Target: DUF6194 domain-containing protein, from Bacteria.
Target sequence: MNLKKAKVMTSPDVAAIATYLTAPPYHAEVTEALSALFFFAPPDARQPADHRRPFATLVISDDHDAASDLNRPGVFRLNIGVGRSTFQQLFAGEQPQAFTALDTLMPHPVYAGAHWVCVLNPSTATFDRLGPLLDEAYQMAKARLARKQTLG
Starting binder, a 90-residue minibinder: MDADELYDEMEDYFSSRLRRARTPEEFEEALEEFEEAYERIDRYIQDLMKEVSKRKGSGDKEELEELLQSLADLQMSLRILFAELKKKRQ

A model of the two together, with the target as the first chain:
């Protein structure tokens, strides 16, 4: 193994995270809109893909909200839609003073009430710890999609 | 009106408006009307989420959280729809 390659993986960029999410096991479908990438659990063959809930997003500008000051060069925000129990365990109702810190798991500045969390520029160590959160978000999105199909 | 119904109505309305345009001027007008409607609805959703979040400390916490989930989903889906329909410029 090359030690240089191991050091390069200390902080994944937008492209690396997108590759991770579109690879197995997620096989996420991705759509770009308004300077953001939206990642969807793949629908089954019966569902049209025109109004699904993403399980994660990558935002690179303040177009959607200005809470994280994404105008800083190379700064992006990974957002993840987790469940109520997980959200409460992570934060216990605490709010950060600011939503601008890098490599720091935080409530989403706009969607916290919907149990979205975020991290700006996660290190590889932080990103590895996001794995269970991404798994949960993915499964929740699939379950929500299945309920829509059943109801109508 | 639930989020899926609003999304479908907006998609149908604006797609129909764009398909009915017979001249370049009519197409540009339809796009401008779509963009204006989208921006109004996006701002309305943002403002509503702020108001609901302020009330989250009430005894209706779970209902308000479900509403916030629906509004977040709707806002994201409409932003995607807006970007998709703009790409269909003729």
């Amino acid at each position: 193994m090359n030690l240089k390659k191991a050091k390069v993986m200390t902080s994944p960029d937008v492209a690396a995270i997108a590759t991770y999410l579109t690879a197995p096991p997620y096989h996420a479908e991705v759509t770009e809109a308004l300077s953001a990438l939206f990642f969807f659990a793949p629908p089954d063959a019966r569902q049209p893909a025109d109004h699904r809930r993403p399980f994660a997003t990558l935002v690179i500008s303040d177009d959607h909200d200005a809470a994280s000051d994404l105008n800083r060069p190379g700064v992006f925000r990974l957002n993840i839609g987790v469940g109520r129990s997980t959200f409460q365990q992570l934060f216990a109702g605490e709010q950060p003073q600011a939503f601008t810190a890098l490599d720091t798991l935080m409530p989403h500045p706009v969607y916290a009430g919907a149990h979205w969390v975020c991290v700006l520029n996660p290190s590889t160590a932080t990103f590895d710890r996001l794995g269970p959160l991404l798994d949960e978000a993915y499964q929740m999105a699939k379950a929500r999609l299945a309920r829509k199909q059943t109801l109508g | 009106m639930d989020a899926d119904e609003l999304y479908d109505e907006m998609e149908d309305y604006f797609s129909s408006r764009l398909r009915r345009a017979r001249t370049p001027e009519e197409f540009e007008e339809a796009l401008e009307e779509f963009e204006e409607a989208y921006e109004r609805i996006d701002r309305y959703i943002q403002d509503l989420m702020k108001e609901v979040s302020k009330r989250k400390g009430s005894g209706d916490k779970e209902e308000l959280e479900e509403l916030l989930q629906s509004l977040a989903d709707l806002q994201m889906s409409l932003r995607i729809l807006f970007a998709e329909l703009k790409k269909k410029r003729q």
Nothing described here has been made or tested in a laboratory; the structures are computed, and so is every verdict on binding.

Q: The first design changes I to V at position 45, on the binder's helix 2, and D to G at position 73, on helix 3. Does it beat the start?

A: No, it is a poorer predicted binder, so the start remains the current lead. The binder's D73 forms a salt bridge with the target's R53, whereas G73 only grazes that residue. V45, like I45, has no steady contact with the target. The binder's D8 gains a hydrogen bond to the target's H51, but the design still falls behind. Glycine has no charge to offer an arginine, which probably hurts.

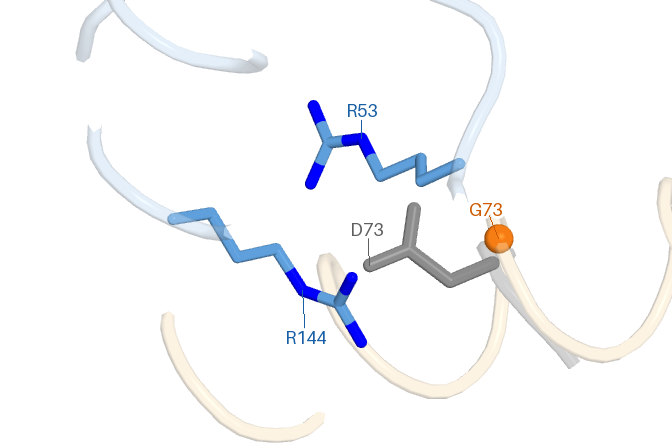
D to G at position 73, with the old side chain in gray, the new residue in orange and the target's R53 and R144 in blue. Each close-up shows one of several predicted models, with close polar atoms joined by dashes; the description keeps to bonds found in a majority of the models.

Q: What if helix 3 changes from Q to S at position 69 and from A to V at position 72?

A: This is a much poorer predicted binder, and the current lead stands. In the lead, Q69 hydrogen-bonds to the target's R53 and to the backbone of A114, while A72 rests against the target's Y111. The model finds no trustworthy placement for the new design, so its contacts can't be read. Serine is shorter than glutamine and valine bulkier than alanine; either could be the problem.

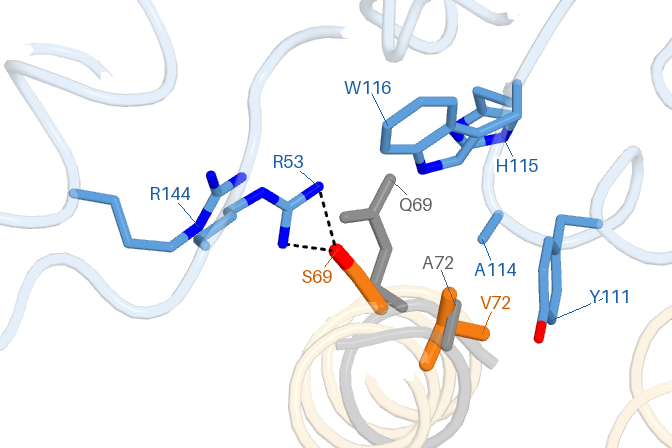
Q to S at position 69 and A to V at position 72, near the target's R53, Y111 and A114.

Q: The same two positions can change differently: Q to V at 69 and A to G at 72, joined by I to H at position 80, also on helix 3. How does that fare?

A: It, too, is a much poorer predicted binder and is set aside. I80 sits against the target's F38 and F40, a greasy patch where histidine, being more polar, is likely a worse match. V69 also lacks the amide that Q69 uses for hydrogen bonding. Again the model gives no reliable pose, so the three changes can't be told apart.

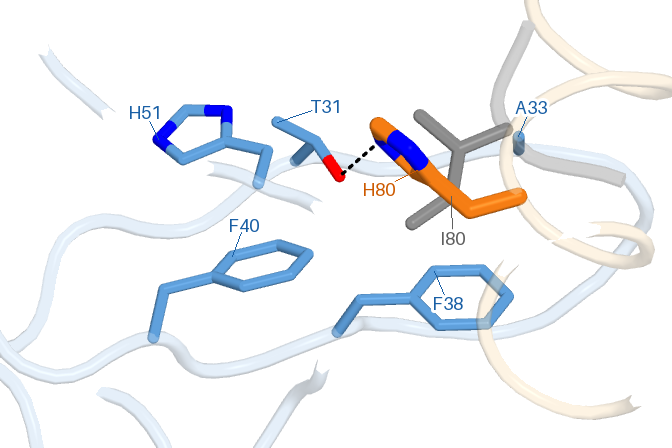
I to H at position 80, near the target's T31, A33, F38 and F40.

Q: Next, Y becomes F at position 38, on helix 2, and R becomes I at position 79, on helix 3. Better or poorer?

A: Much poorer as a predicted binder, so the lead is unchanged. R79 touches the target's L34 and H64 and hydrogen-bonds to H64. I79 keeps the touch, adds F38, and loses the hydrogen bond. At position 38 there is only a graze either way. The whole binder also shifts on the target, and these few contacts don't fully explain so large a drop.

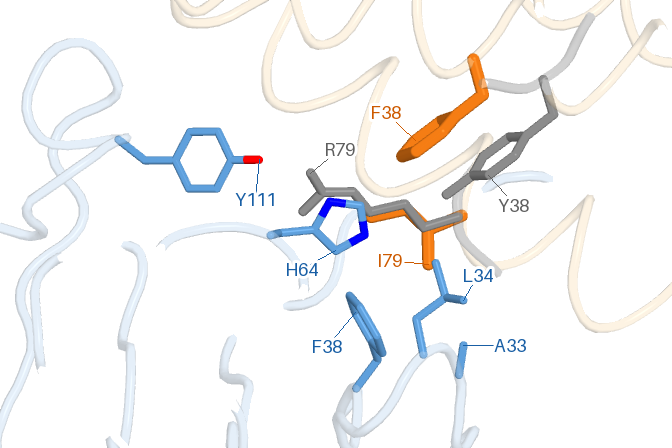
R to I at position 79 and Y to F at position 38, near the target's L34, F38 and H64.

Q: Consider three changes: D to H at position 4, on helix 1, with E to N at 65 and R to Y at 79, both on helix 3. What happens?

A: The result is a much poorer predicted binder, and the lead holds. Two salt bridges are at stake: D4 with the target's K148, and E65 with the target's R84. Neither replacement brings a negative charge, which may be why no dependable pose emerges. R79's hydrogen bond to the target's H64 is at risk as well.

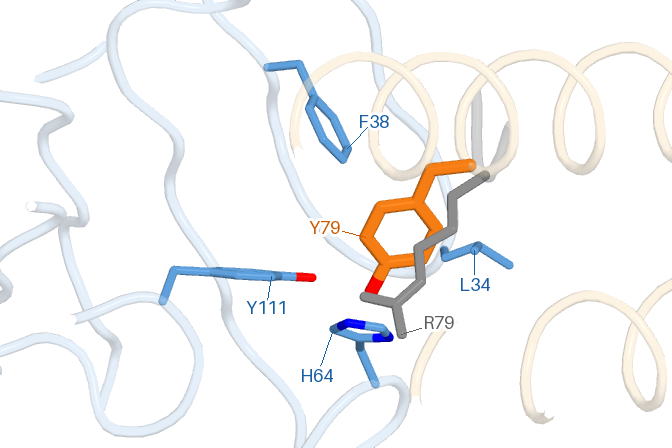
R to Y at position 79, near the target's L34, F38, H64 and Y111.

Q: Would helix 3 gain from M to V at position 76, R to K at 79 and E to L at 84?

A: It would not: this is a much poorer predicted binder, and the lead carries on. M76 lies against the target's F38, P54, Y111 and W116, and the smaller valine probably fills that space less well. K79 keeps the positive charge of R79, and E84 only grazed the target's T31. With no believable pose, the blame can't be divided.

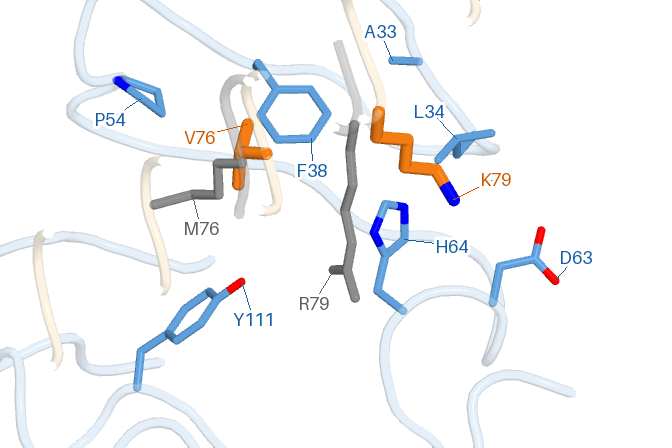
M to V at position 76 and R to K at position 79, laid onto the earlier design's pose, near the target's F38, P54, H64 and Y111.

Q: Now Y changes to R at position 7, on helix 1, while E changes to R at 65 and Q to E at 75 on helix 3. Does the charge swap pay?

A: The design is a much poorer predicted binder and goes no further. E65 pairs with the target's R84; an arginine there sets like charge against like, a plausible cause of trouble. Q75 had a hydrogen bond to the target's Y111, and Y7 had no steady contact. The new contacts can't be trusted.

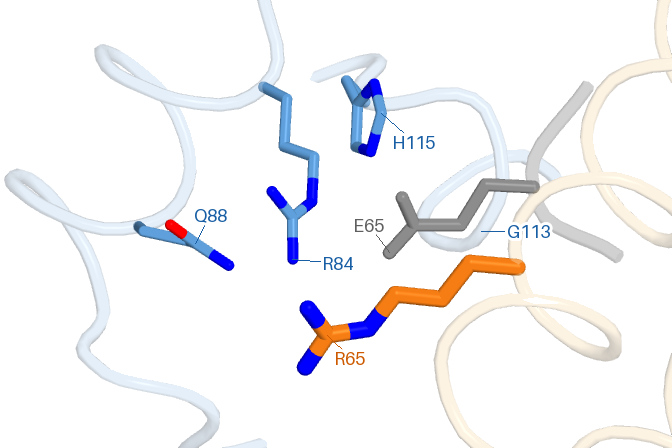
E to R at position 65, near the target's R84, Q88, G113 and H115.

Q: How about larger, greasier residues on helix 3: A to L at position 72 and D to F at position 73?

A: They make a much poorer predicted binder, and the start is still the current lead. F73 can't replace the salt bridge between D73 and the target's R53, and L72 puts more bulk where A72 meets the target's Y111. Lost charge or added bulk may be responsible; no confident placement is left to decide between them.

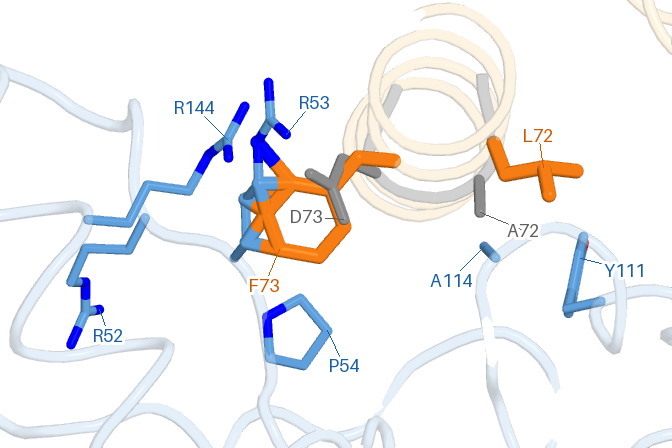
D to F at position 73 and A to L at position 72, near the target's R53, Y111 and R144.

Q: Try Y to F at position 38, on helix 2, with E to D at 62 and Q to R at 75 on helix 3. Where does this land?

A: This one is a better predicted binder, and all three changes carry forward as the new current lead. D62 forms a salt bridge with the target's R84, where E62 had no steady contact. R75 keeps the hydrogen bond to the target's Y111, lies against that ring, and adds a hydrogen bond to the backbone of H64. F38 touches nothing steadily. The extra polar contacts probably help, though the changes came together.

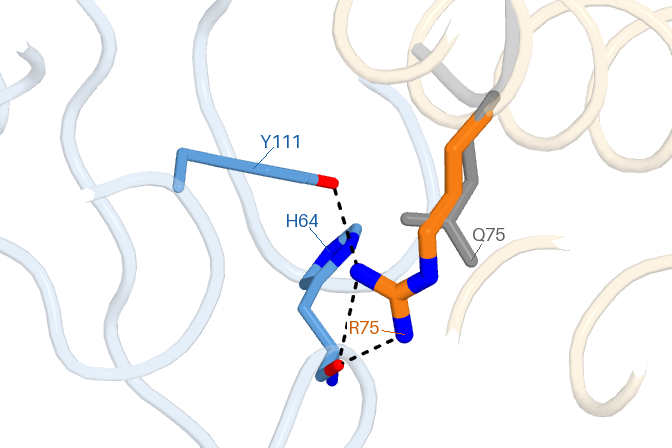
Q to R at position 75, near the target's H64 and Y111.

Q: Starting from that lead, what do D to N at position 62 and M to F at position 76 do?

A: They give a much poorer predicted binder, so neither is kept. N62 still hydrogen-bonds to the target's R84 but, being uncharged, can't form the salt bridge. F76 touches the same four target residues as M76: F38, P54, Y111 and W116. R79 also loses its hydrogen bond to the backbone of the target's D63. The contacts only partly account for the size of the fall.

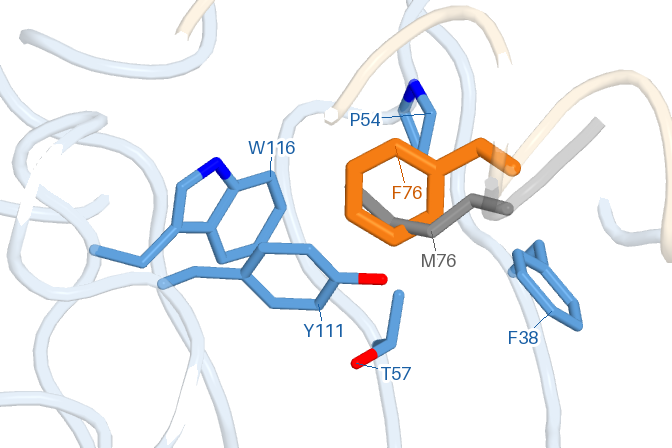
M to F at position 76, near the target's F38, P54, Y111 and W116.

Q: Does the lead tolerate Y to D at position 7, on helix 1, and A to F at position 83, on helix 3?

A: Apparently not; the pair makes a much poorer predicted binder. A83 nestles against the target's A33 and L34, and phenylalanine may simply be too big there. Y7 had no steady contact to lose. The lead stays, and the failed design has no pose worth reading.

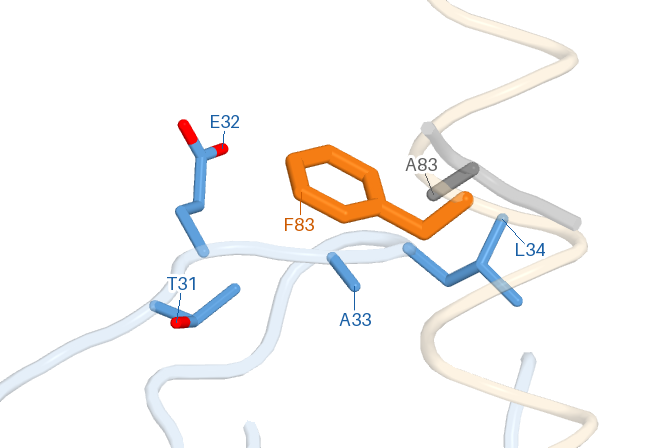
A to F at position 83, laid onto the earlier design's pose, near the target's T31, E32, A33 and L34.

Q: M to Q at position 49, on helix 2, and E to D at position 65, on helix 3, look like mild changes. Are they?

A: Not by prediction: the design is a much poorer predicted binder, and the lead is untouched. E65 touches the target's H115 and bridges to R84. Aspartate keeps the charge but is shorter, so it may not reach as well. M49 rests against the target's Y111, a contact glutamine might make less favorably. The pose is too uncertain to separate the two.

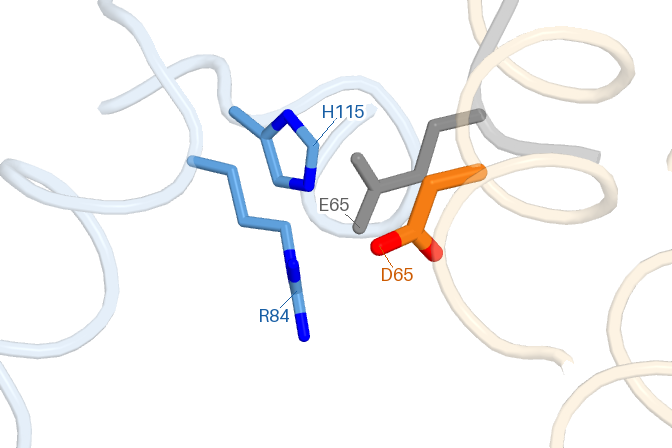
E to D at position 65, near the target's R84 and H115.

Q: What follows from S to A at position 53, on helix 2, with D to E at 73 and R to H at 75 on helix 3?

A: A much poorer predicted binder follows, and the lead remains. D73 bridges to both R53 and R144 of the target; E73 bridges only to R144. H75 still engages the target's Y111 but loses the hydrogen bond to the backbone of H64. S53 merely grazed G113. Fewer polar links are a likely factor, shared among the changes.

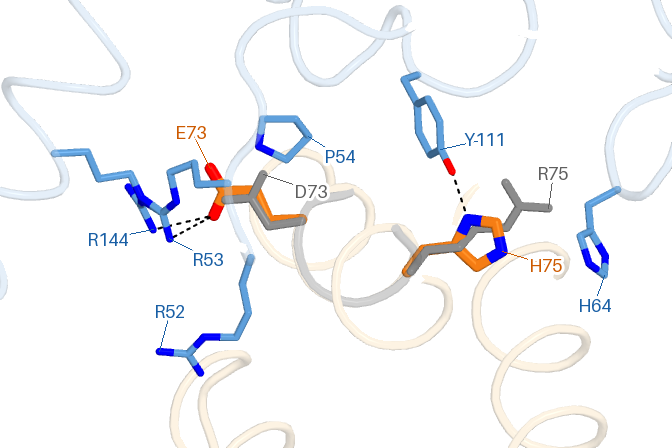
D to E at position 73 and R to H at position 75, near the target's R53, H64, Y111 and R144.

Q: Position 79 returns, R to I, this time with R to E at position 19, on helix 1. Any gain?

A: None to speak of: it is about as good a predicted binder as the lead, which is therefore kept. I79 gives up hydrogen bonds to the target's H64 and to the backbone of D63, yet still rests against L34 and H64. That greasy contact may make up for the loss. Position 19 has no steady contact before or after.

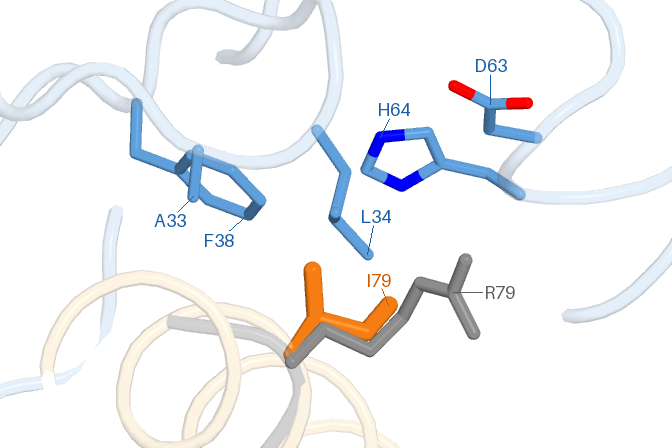
R to I at position 79, near the target's A33, L34, F38, D63 and H64.

Q: And Y to H at position 7, on helix 1, with M to Q at position 76, on helix 3?

A: Together they make a better predicted binder and become part of the new current lead. Q76 touches the same target residues as M76 did, so its own contacts don't explain the gain. H7 just grazes the target's R144. Elsewhere on helix 1, D8 gains a salt bridge with the target's K148, and D8 and E11 both settle against H51. Those new contacts may matter more, although M49 loses its touch on Y111.

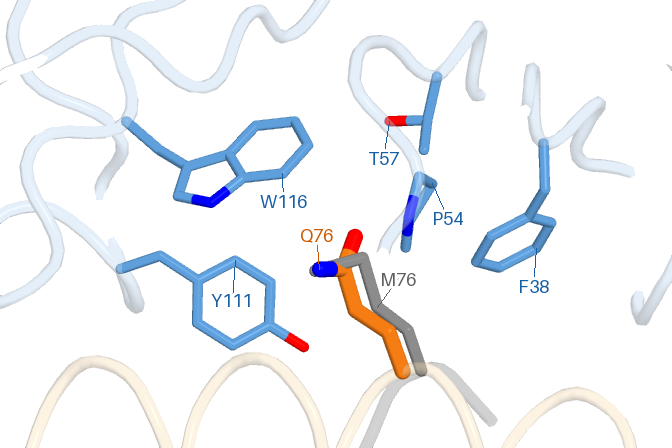
M to Q at position 76, near the target's F38, P54, Y111 and W116.

Q: Can the new lead take E to L at position 11 and D to K at 12, both on helix 1, plus D to S at 73 on helix 3?

A: It cannot, by prediction; this is a much poorer predicted binder. E11 and D12 lose their contacts with the target's H51, and S73 touches R53 without a salt bridge to it or to R144. D4 picks up a bridge to R53, which is not enough. All three changes remove negative charge facing a basic part of the target, a likely reason for the drop.

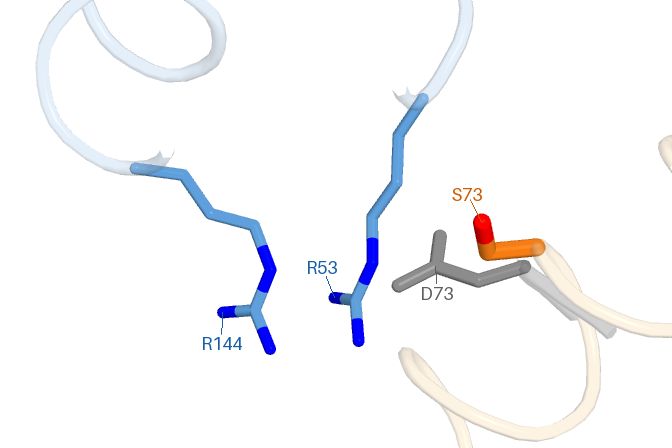
D to S at position 73, near the target's R53 and R144.

Q: Two greasy residues on helix 3 swap for other greasy ones: L to F at position 68 and I to L at position 80. Is that harmless?

A: Far from it: the design is a much poorer predicted binder, and the lead is kept. F68 gains contact with the target's Y111 and A114 beside G113, but L80 keeps only F38 and F40, losing T31 and A33. Helix 1 suffers too, as D8 loses its bridge to K148 and E11 and D12 let go of H51. The different side-chain shapes may disturb the fit, but which one matters is unclear.

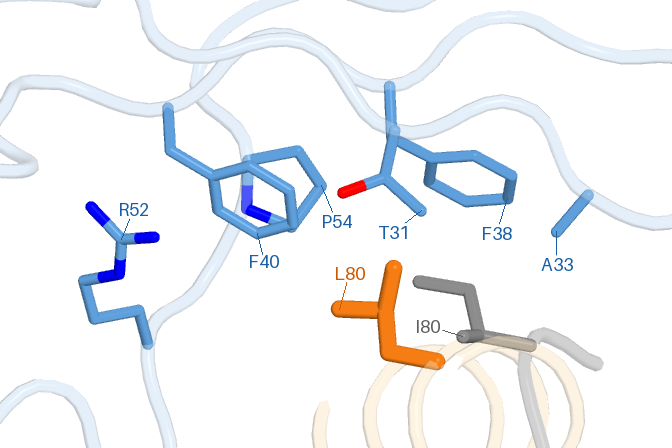
I to L at position 80, near the target's T31, A33, F38 and F40.

The best design overall is therefore the last lead, with H7, F38, D62, R75 and Q76; it is a far better predicted binder than the start.
Final binder: MDADELHDEMEDYFSSRLRRARTPEEFEEALEEFEEAFERIDRYIQDLMKEVSKRKGSGDKDELEELLQSLADLRQSLRILFAELKKKRQ

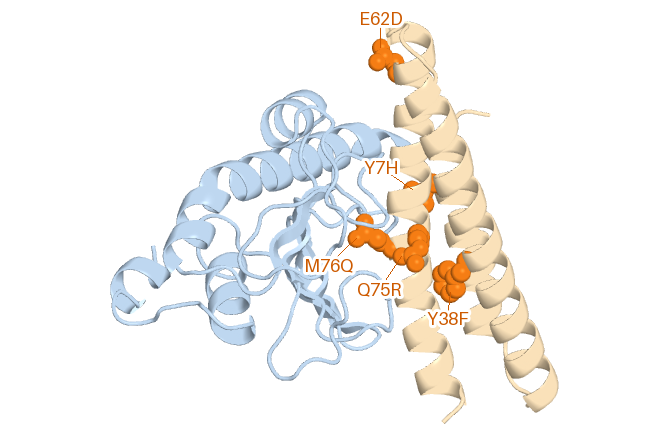
The whole final complex, with the target in pale blue, the binder in pale orange, and the side chains that differ from the start as orange spheres.

What, then, does this target want from a binder? The predictions favor a helix 3 that carries most of the interface, with acids facing the target's arginines: D62 and E65 at R84, D73 at R53 and R144. Every replacement tried at 65 and 73 came in a poorer design, even the swaps between D and E. Helix 1 adds more acids, with D4, D8, E11 and D12 near H51, R144 and K148.

Between the charges, the fit looks tight. Small alanines suit positions 72 and 83, by Y111 and by A33 and L34. I80 suits the greasy patch of T31, A33, F38 and F40, while L68 and M49 lie against G113. Q69 suits R53 and A114, R75 suits Y111 and the backbone of H64, and Q76 does well among F38, P54, Y111 and W116. Position 79 is less settled: arginine makes hydrogen bonds there, but isoleucine did about as well in one later design.

The predictions advise against positive charge opposite R84, lost acids near the basic residues, and extra bulk at the alanines. The binder's K61 already sits near R84 with like charge, and changing it remains untried. Since every design combined several changes, each of these lessons is a lean, not a proof.